Client: A proline in a helix, with a glutamate beside it, marks this site on small ribosomal subunit protein uS19 from Elusimicrobium minutum.

The target sequence is: MGRSTKKGPFIDNNLLEKVQKMNTSSEKKPIKTWARACTIVPEFIGHTFMVHNGKKFLPVYITERMVGHKLGEFSFTRVFKTHGGMTKESTALK

The starting minibinder is: SKEEKKMERFIKLKEDLLFVEREIKFTKKRGKEITNYYKNLGDKEQLKRYKQIHKRQMKRKRKYYRTLRRLIREVLAQ

Modelled complex:
């Protein structure tokens, strides 16, 4: 972790470039990443990221509701009952 | 008992209300940051796309907030 940068990347350009290249192709493979601090932007919607949680990579499928959050917020447990507020918001908004 | 279940539901709803209030503040703050990001890049297409996403995010969260407030009033009215 480069805490010497104080802010860390708001958007990881390396990760963004990978997503942009994949968006121009017809195939969306899971993308491994350690960039837990990367902000989720609209280009990420529909991708699956394998986001490292400190011990292992967990799959994180990106939806519109996640935009603006950080990837690491969802790399906890991909069990049915995650405690993220996105799930509660989705349930109530029908 | 009935009163215990009512209290449990009220507490849960109040926790959810606090959460969505924080989510609304977060979404507003992040909205500024991402808007500025795309403006500085000069990416008009992604800026326009993001503004629509942000509008929908706020609409959903405000609707959830109103629903929670209604449910809390219903629990208190018994």
């Amino acid at each position: 972790m480069g805490r010497s940068t104080k802010k860390g990347p708001f958007i990881d350009n390396n990760l963004l470039e990978k997503v942009q290249k994949m968006n121009t192709s017809s195939e969306k493979k899971p993308i491994k990443t350690w960039a837990r601090a990367c902000t989720i932007v609209p280009e990420f919607i529909g991708h699956t990221f394998m986001v490292h949680n400190g011990k292992k990579f967990l799959p994180v499928y990106i939806t519109e509701r996640m935009v603006g959050h950080k990837l690491g917020e969802f790399s906890f447990t991909r069990v049915f009952k995650t405690h993220g507020g996105m799930t509660k918001e989705s349930t109530a908004l029908k | 008992s009935k009163e215990e279940k009512k209290m449990e539901r009220f507490i849960k709803l109040k926790e959810d209300l606090l959460f969505v209030e924080r989510e609304i503040k977060f979404t507003k703050k992040r909205g500024k940051e991402i808007t500025n990001y795309y403006k500085n890049l000069g990416d008009k297409e992604q800026l326009k796309r993001y503004k629509q996403i942000h509008k929908r995010q706020m609409k959903r969260k405000r609707k959830y907030y109103r629903t929670l407030r209604r449910l809390i009033r219903e629990v208190l009215a018994q």

Consultant: All structures and binding effects here are computed, with no experimental measurement behind them. Each variant is compared with the baseline, the best design so far.

Client: Does changing binder phenylalanine 26 to leucine and glutamate 33 to tyrosine enhance binding?

Consultant: No, it reduces predicted binding. In the binder's first helix, Tyr33 gains contact with target Gly8 and Pro9, but Leu26 loses the phenylalanine's hold on target Gly68 and His69. That loss may outweigh the gain.

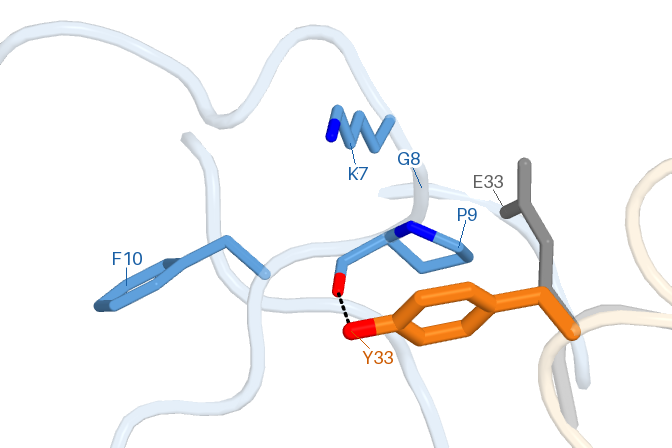
Glutamate 33 to tyrosine near target Gly8 and Pro9, with the old side chain gray, the new orange and target residues blue. Dashes in these pictures mark polar contacts in a single prediction; only those that persist from model to model count as bonds in the text.

Client: With glutamine 57 to leucine and tyrosine 64 to lysine, does it bind more tightly or more loosely?

Consultant: Neither; it is predicted to bind about as well, so the baseline stays. In the second helix, position 57 trades hydrogen bonds to the backbone of target Glu64 and Val67 for packing against target Arg65. Binder position 64 has no lasting contact either way.

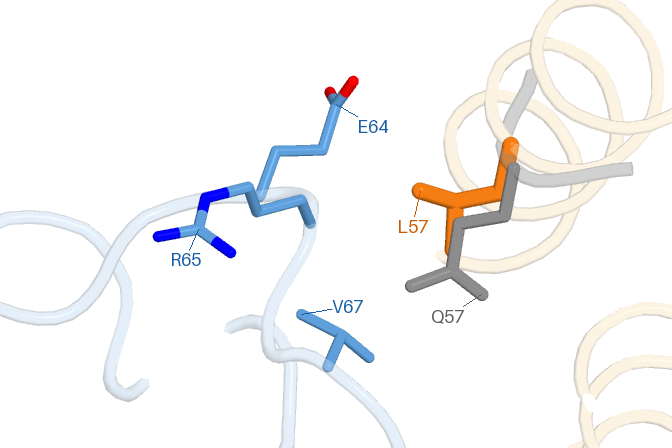
Glutamine 57 to leucine, with target Glu64, Arg65 and Val67.

Client: Should I expect glutamine 46 to methionine plus glutamine 57 to leucine to change binding?

Consultant: Yes, for the better in the predictions, and both carry forward. Met46 keeps the contact with target Glu43 and adds Pro42, while Leu57 again meets target Arg65. A flexible, nonpolar side chain plausibly suits the proline ring, though methionine is never assessed alone.

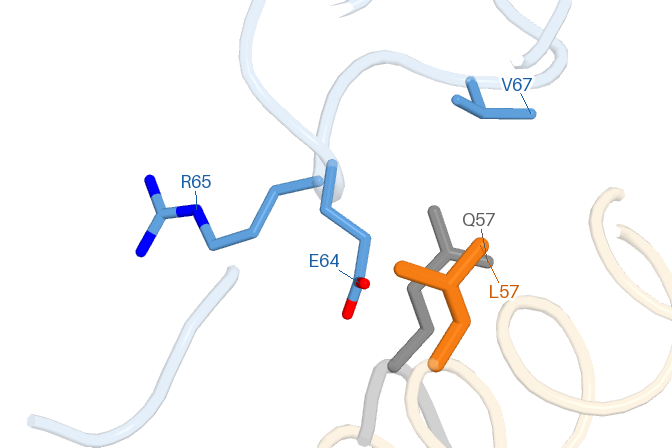
Glutamine 57 to leucine beside target Glu64, Arg65 and Val67.

Client: Does lysine 29 to glutamine with methionine 46 to valine enhance binding?

Consultant: No, predicted binding falls sharply, and the binder cannot be placed reliably. Lys29 has no regular partner in the baseline, so I suspect that short, branched valine cannot replace methionine against target Pro42 and Glu43.

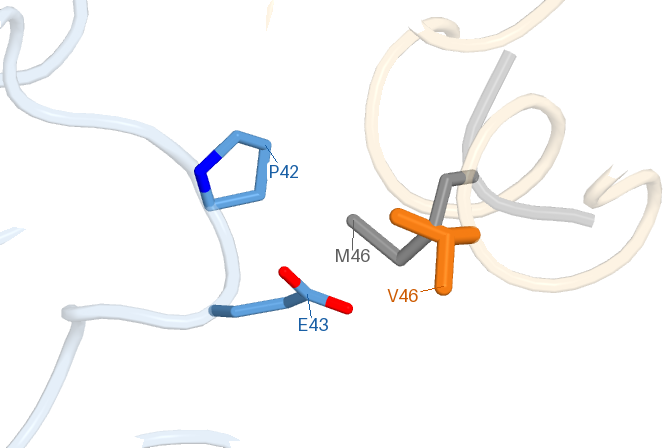
Methionine 46 to valine, with target Pro42 and Glu43.

Client: Is binding tighter or looser with arginine 30 to serine and lysine 61 to asparagine?

Consultant: Tighter, as modelled, and this becomes the baseline. Ser30 gives up a hydrogen bond to the backbone of target Gly68 but removes a positive charge near target Lys70, possibly easing repulsion. Binder Glu23 gains a hydrogen bond to target His69. Position 61 has no stable contact before or after, though its lost charge could also matter.

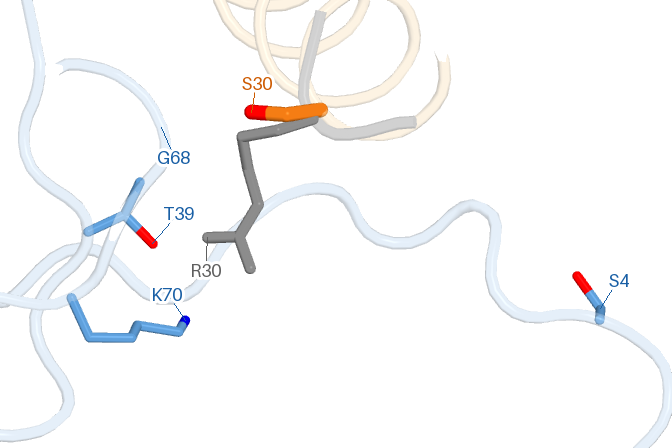
Arginine 30 to serine near target Gly68 and Lys70.

Client: Would tyrosine 37 to isoleucine and tyrosine 38 to asparagine leave binding intact?

Consultant: They change it greatly for the worse, by prediction. In the baseline, binder Tyr37 covers target Pro9 and Ile11, while Tyr38 lies against target Pro42 and hydrogen-bonds to Glu43. Here the binder shifts, Ile37 meets target Val41 instead, and Asn38 disengages.

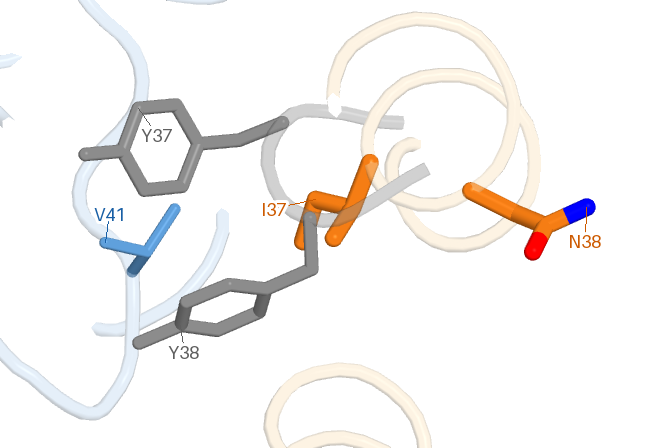
Tyrosine 37 to isoleucine and tyrosine 38 to asparagine near target Val41, with the old binder overlaid on the new pose.

Client: Does tyrosine 37 to histidine with tyrosine 38 to leucine enhance binding?

Consultant: No, computed binding is much weaker. His37 touches target Ile11 and Val41 and hydrogen-bonds to Glu43, but Leu38 only grazes target Pro42 and Glu43. The binder moves, and its Arg49 loses Pro42. Bonding to Glu43 from a neighbouring position apparently cannot compensate.

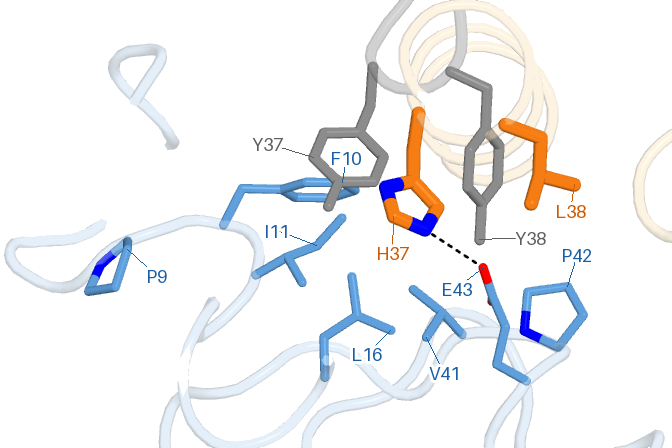
Tyrosine 37 to histidine and tyrosine 38 to leucine, with target Ile11, Val41, Pro42 and Glu43.

Client: Do serine 30 to histidine and arginine 60 to glutamate tighten or loosen binding?

Consultant: They are predicted to loosen it, unfortunately. His30 rests more fully on target Gly68, and Glu60 turns a like-charge pairing with target Arg65 into a salt bridge. Both look helpful, so these contacts leave the result unexplained, although binder Tyr38 does lose packing against target Glu43.

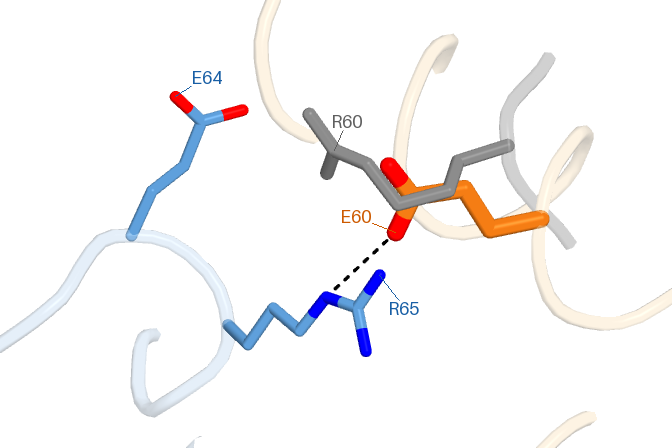
Arginine 60 to glutamate, with target Glu64 and Arg65.

Client: Should I expect glutamate 33 to valine and tyrosine 38 to proline to change binding?

Consultant: Expect a large change for the worse. Val33 keeps target Pro9 and adds Gly68, but position 38 leaves target Pro42 and Glu43 for Pro9 as the binder shifts. Proline lacks tyrosine's hydroxyl and may also distort the helix.

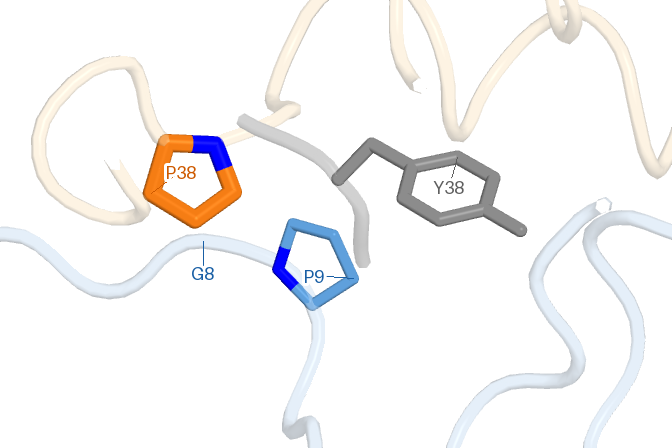
Tyrosine 38 to proline near target Gly8 and Pro9, with the old binder overlaid on the new pose.

Client: Does phenylalanine 26 to arginine with tyrosine 64 to asparagine enhance binding?

Consultant: No, predicted binding is essentially unaltered, and neither substitution is kept. Arg26 loses target Gly68 but retains His69 and forms a salt bridge with Glu73. Asn64 hydrogen-bonds to the backbone of target Ala92. Arginine's reach may preserve what leucine at 26 cannot.

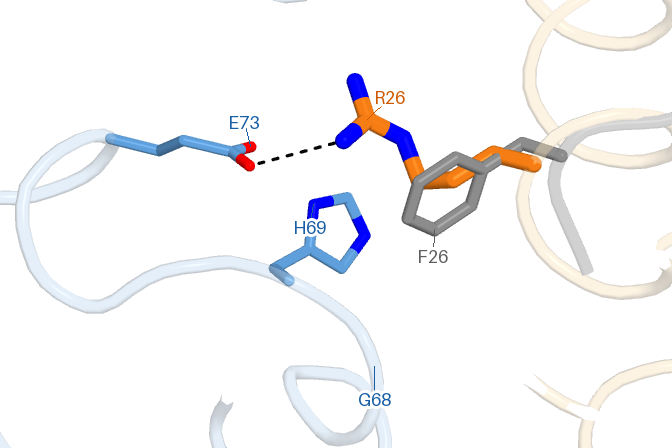
Phenylalanine 26 to arginine, with target Gly68, His69 and Glu73.

Client: Is the variant with phenylalanine 19 to tyrosine and glutamate 33 to glutamine tighter or looser?

Consultant: Neither; modelled binding is similar, and the baseline stands. Position 19 loses target Ala92 and position 33 loosens from target Pro9, perhaps offset by binder Asn61 hydrogen-bonding to target Arg65.

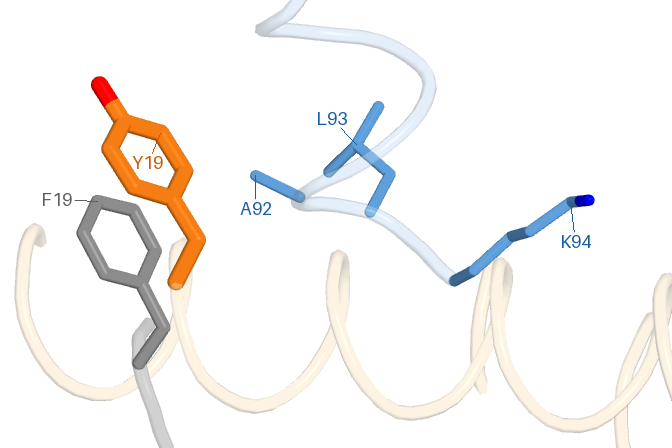
Phenylalanine 19 to tyrosine near target Ala92, Leu93 and Lys94.

Client: Would tyrosine 38 to serine and leucine 57 to tryptophan leave binding intact?

Consultant: No, the prediction is far worse, with no dependable arrangement of the complex. Serine is probably too short to span target Pro42 and Glu43, though bulky tryptophan could also crowd target Arg65.

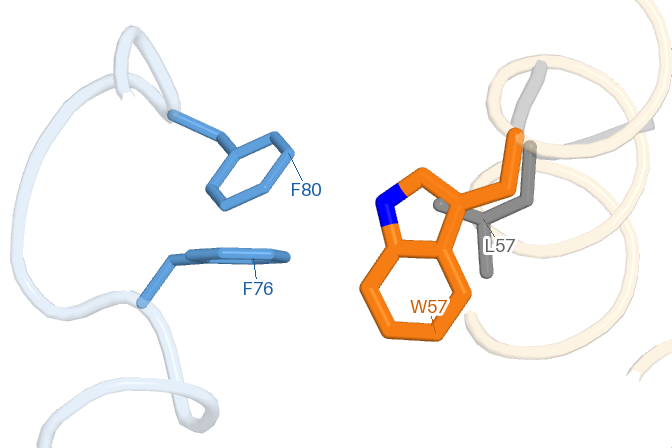
Leucine 57 to tryptophan, with target Phe76 and Phe80 and the old binder overlaid on the new pose.

Client: Does phenylalanine 19 to tryptophan with tyrosine 38 to arginine enhance binding?

Consultant: No, it greatly reduces expected binding, and the placement is too uncertain to read contacts. A positive charge near target Glu43 may be no substitute for tyrosine's ring, but Trp19 could share the blame.

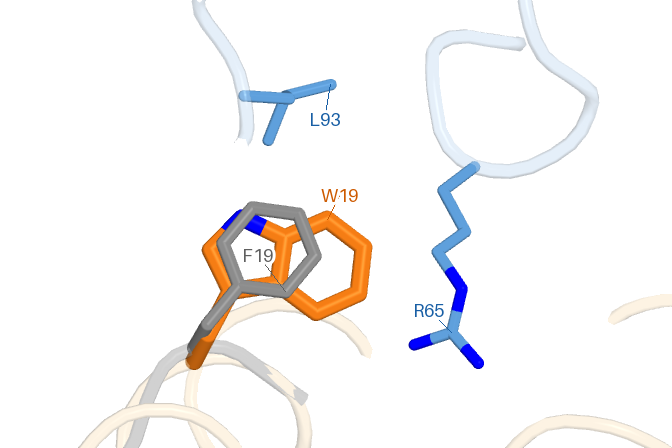
Phenylalanine 19 to tryptophan, with target Arg65 and Leu93 and the old binder overlaid on the new pose.

Client: Do isoleucine 34 to leucine and tyrosine 64 to lysine tighten or loosen binding?

Consultant: Neither appreciably, as computed, so the baseline stays. Leu34 settles against target Pro9 and Thr39, which isoleucine only brushes. However, Lys64 brings positive charge near target Arg65, and binder Glu23 loses its bond to target His69. These effects may cancel.

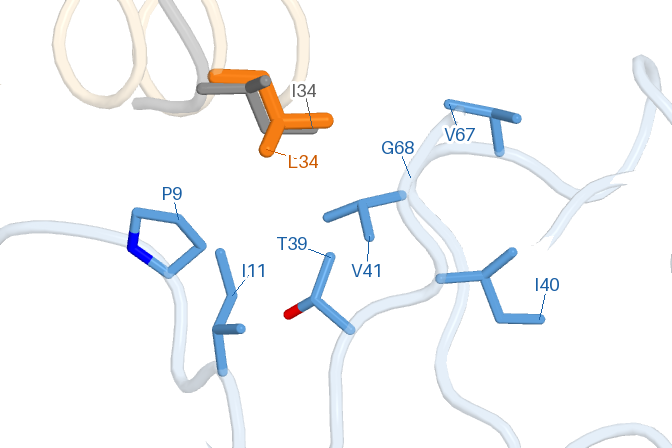
Isoleucine 34 to leucine among target Pro9, Thr39 and Val67.

Client: Should I expect lysine 12 to glutamate and isoleucine 34 to leucine to change binding?

Consultant: Slightly for the better, by prediction, and both are kept. Leu34 again sits against target Pro9. Position 12, previously out of contact, now skims target Lys88 with a complementary charge, and binder Arg60 gains a salt bridge to target Glu89. Neither substitution can take sole credit.

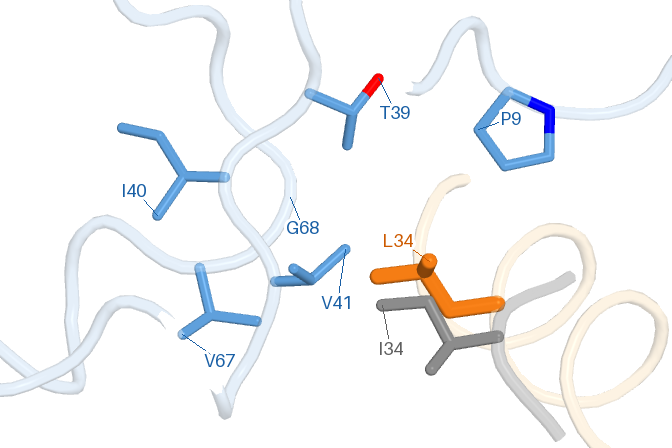
Isoleucine 34 to leucine beside target Pro9, Thr39 and Gly68.

Client: Which design is best overall?

Consultant: That variant, which is predicted to bind far better than the start, with a confidently modelled interface. It carries Glu12, Ser30, Leu34, Met46, Leu57 and Asn61.

Its sequence is: SKEEKKMERFIELKEDLLFVEREIKFTKKSGKELTNYYKNLGDKEMLKRYKQIHKRLMKRNRKYYRTLRRLIREVLAQ

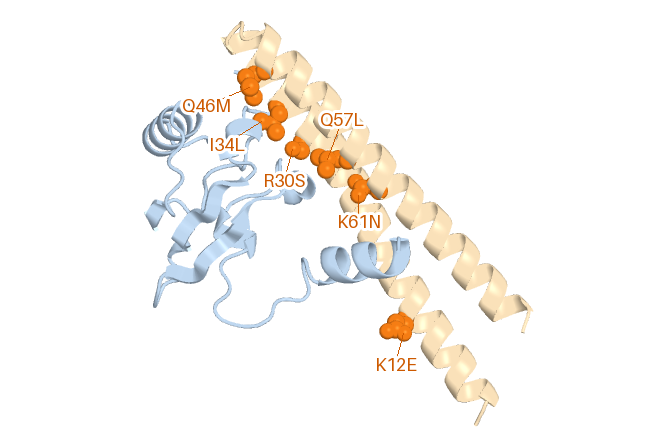
The whole final complex, with the target pale blue, the binder pale orange and side chains that differ from the start as orange spheres.

Client: What does this target want from a binder?

Consultant: The predictions favor surrounding target Pro42 with binder Tyr38, Met46, Arg49, Tyr50 and Ile53, with Tyr38 supplying both a ring and a hydrogen bond to target Glu43. They also favor nonpolar surfaces from Leu34 and Tyr37 against target Pro9, and a side chain at 26 that reaches target His69. Around these, binder Asp16, Arg56 and Arg60 pair with target Lys88, Glu64 and Glu89 respectively, and small, neutral serine appears to suit position 30.

Because substitutions come in pairs, individual blame is uncertain, but every variant lacking Tyr38 is predicted to bind far worse. The predictions also argue against valine at 46, and against assuming that a new salt bridge means a better design.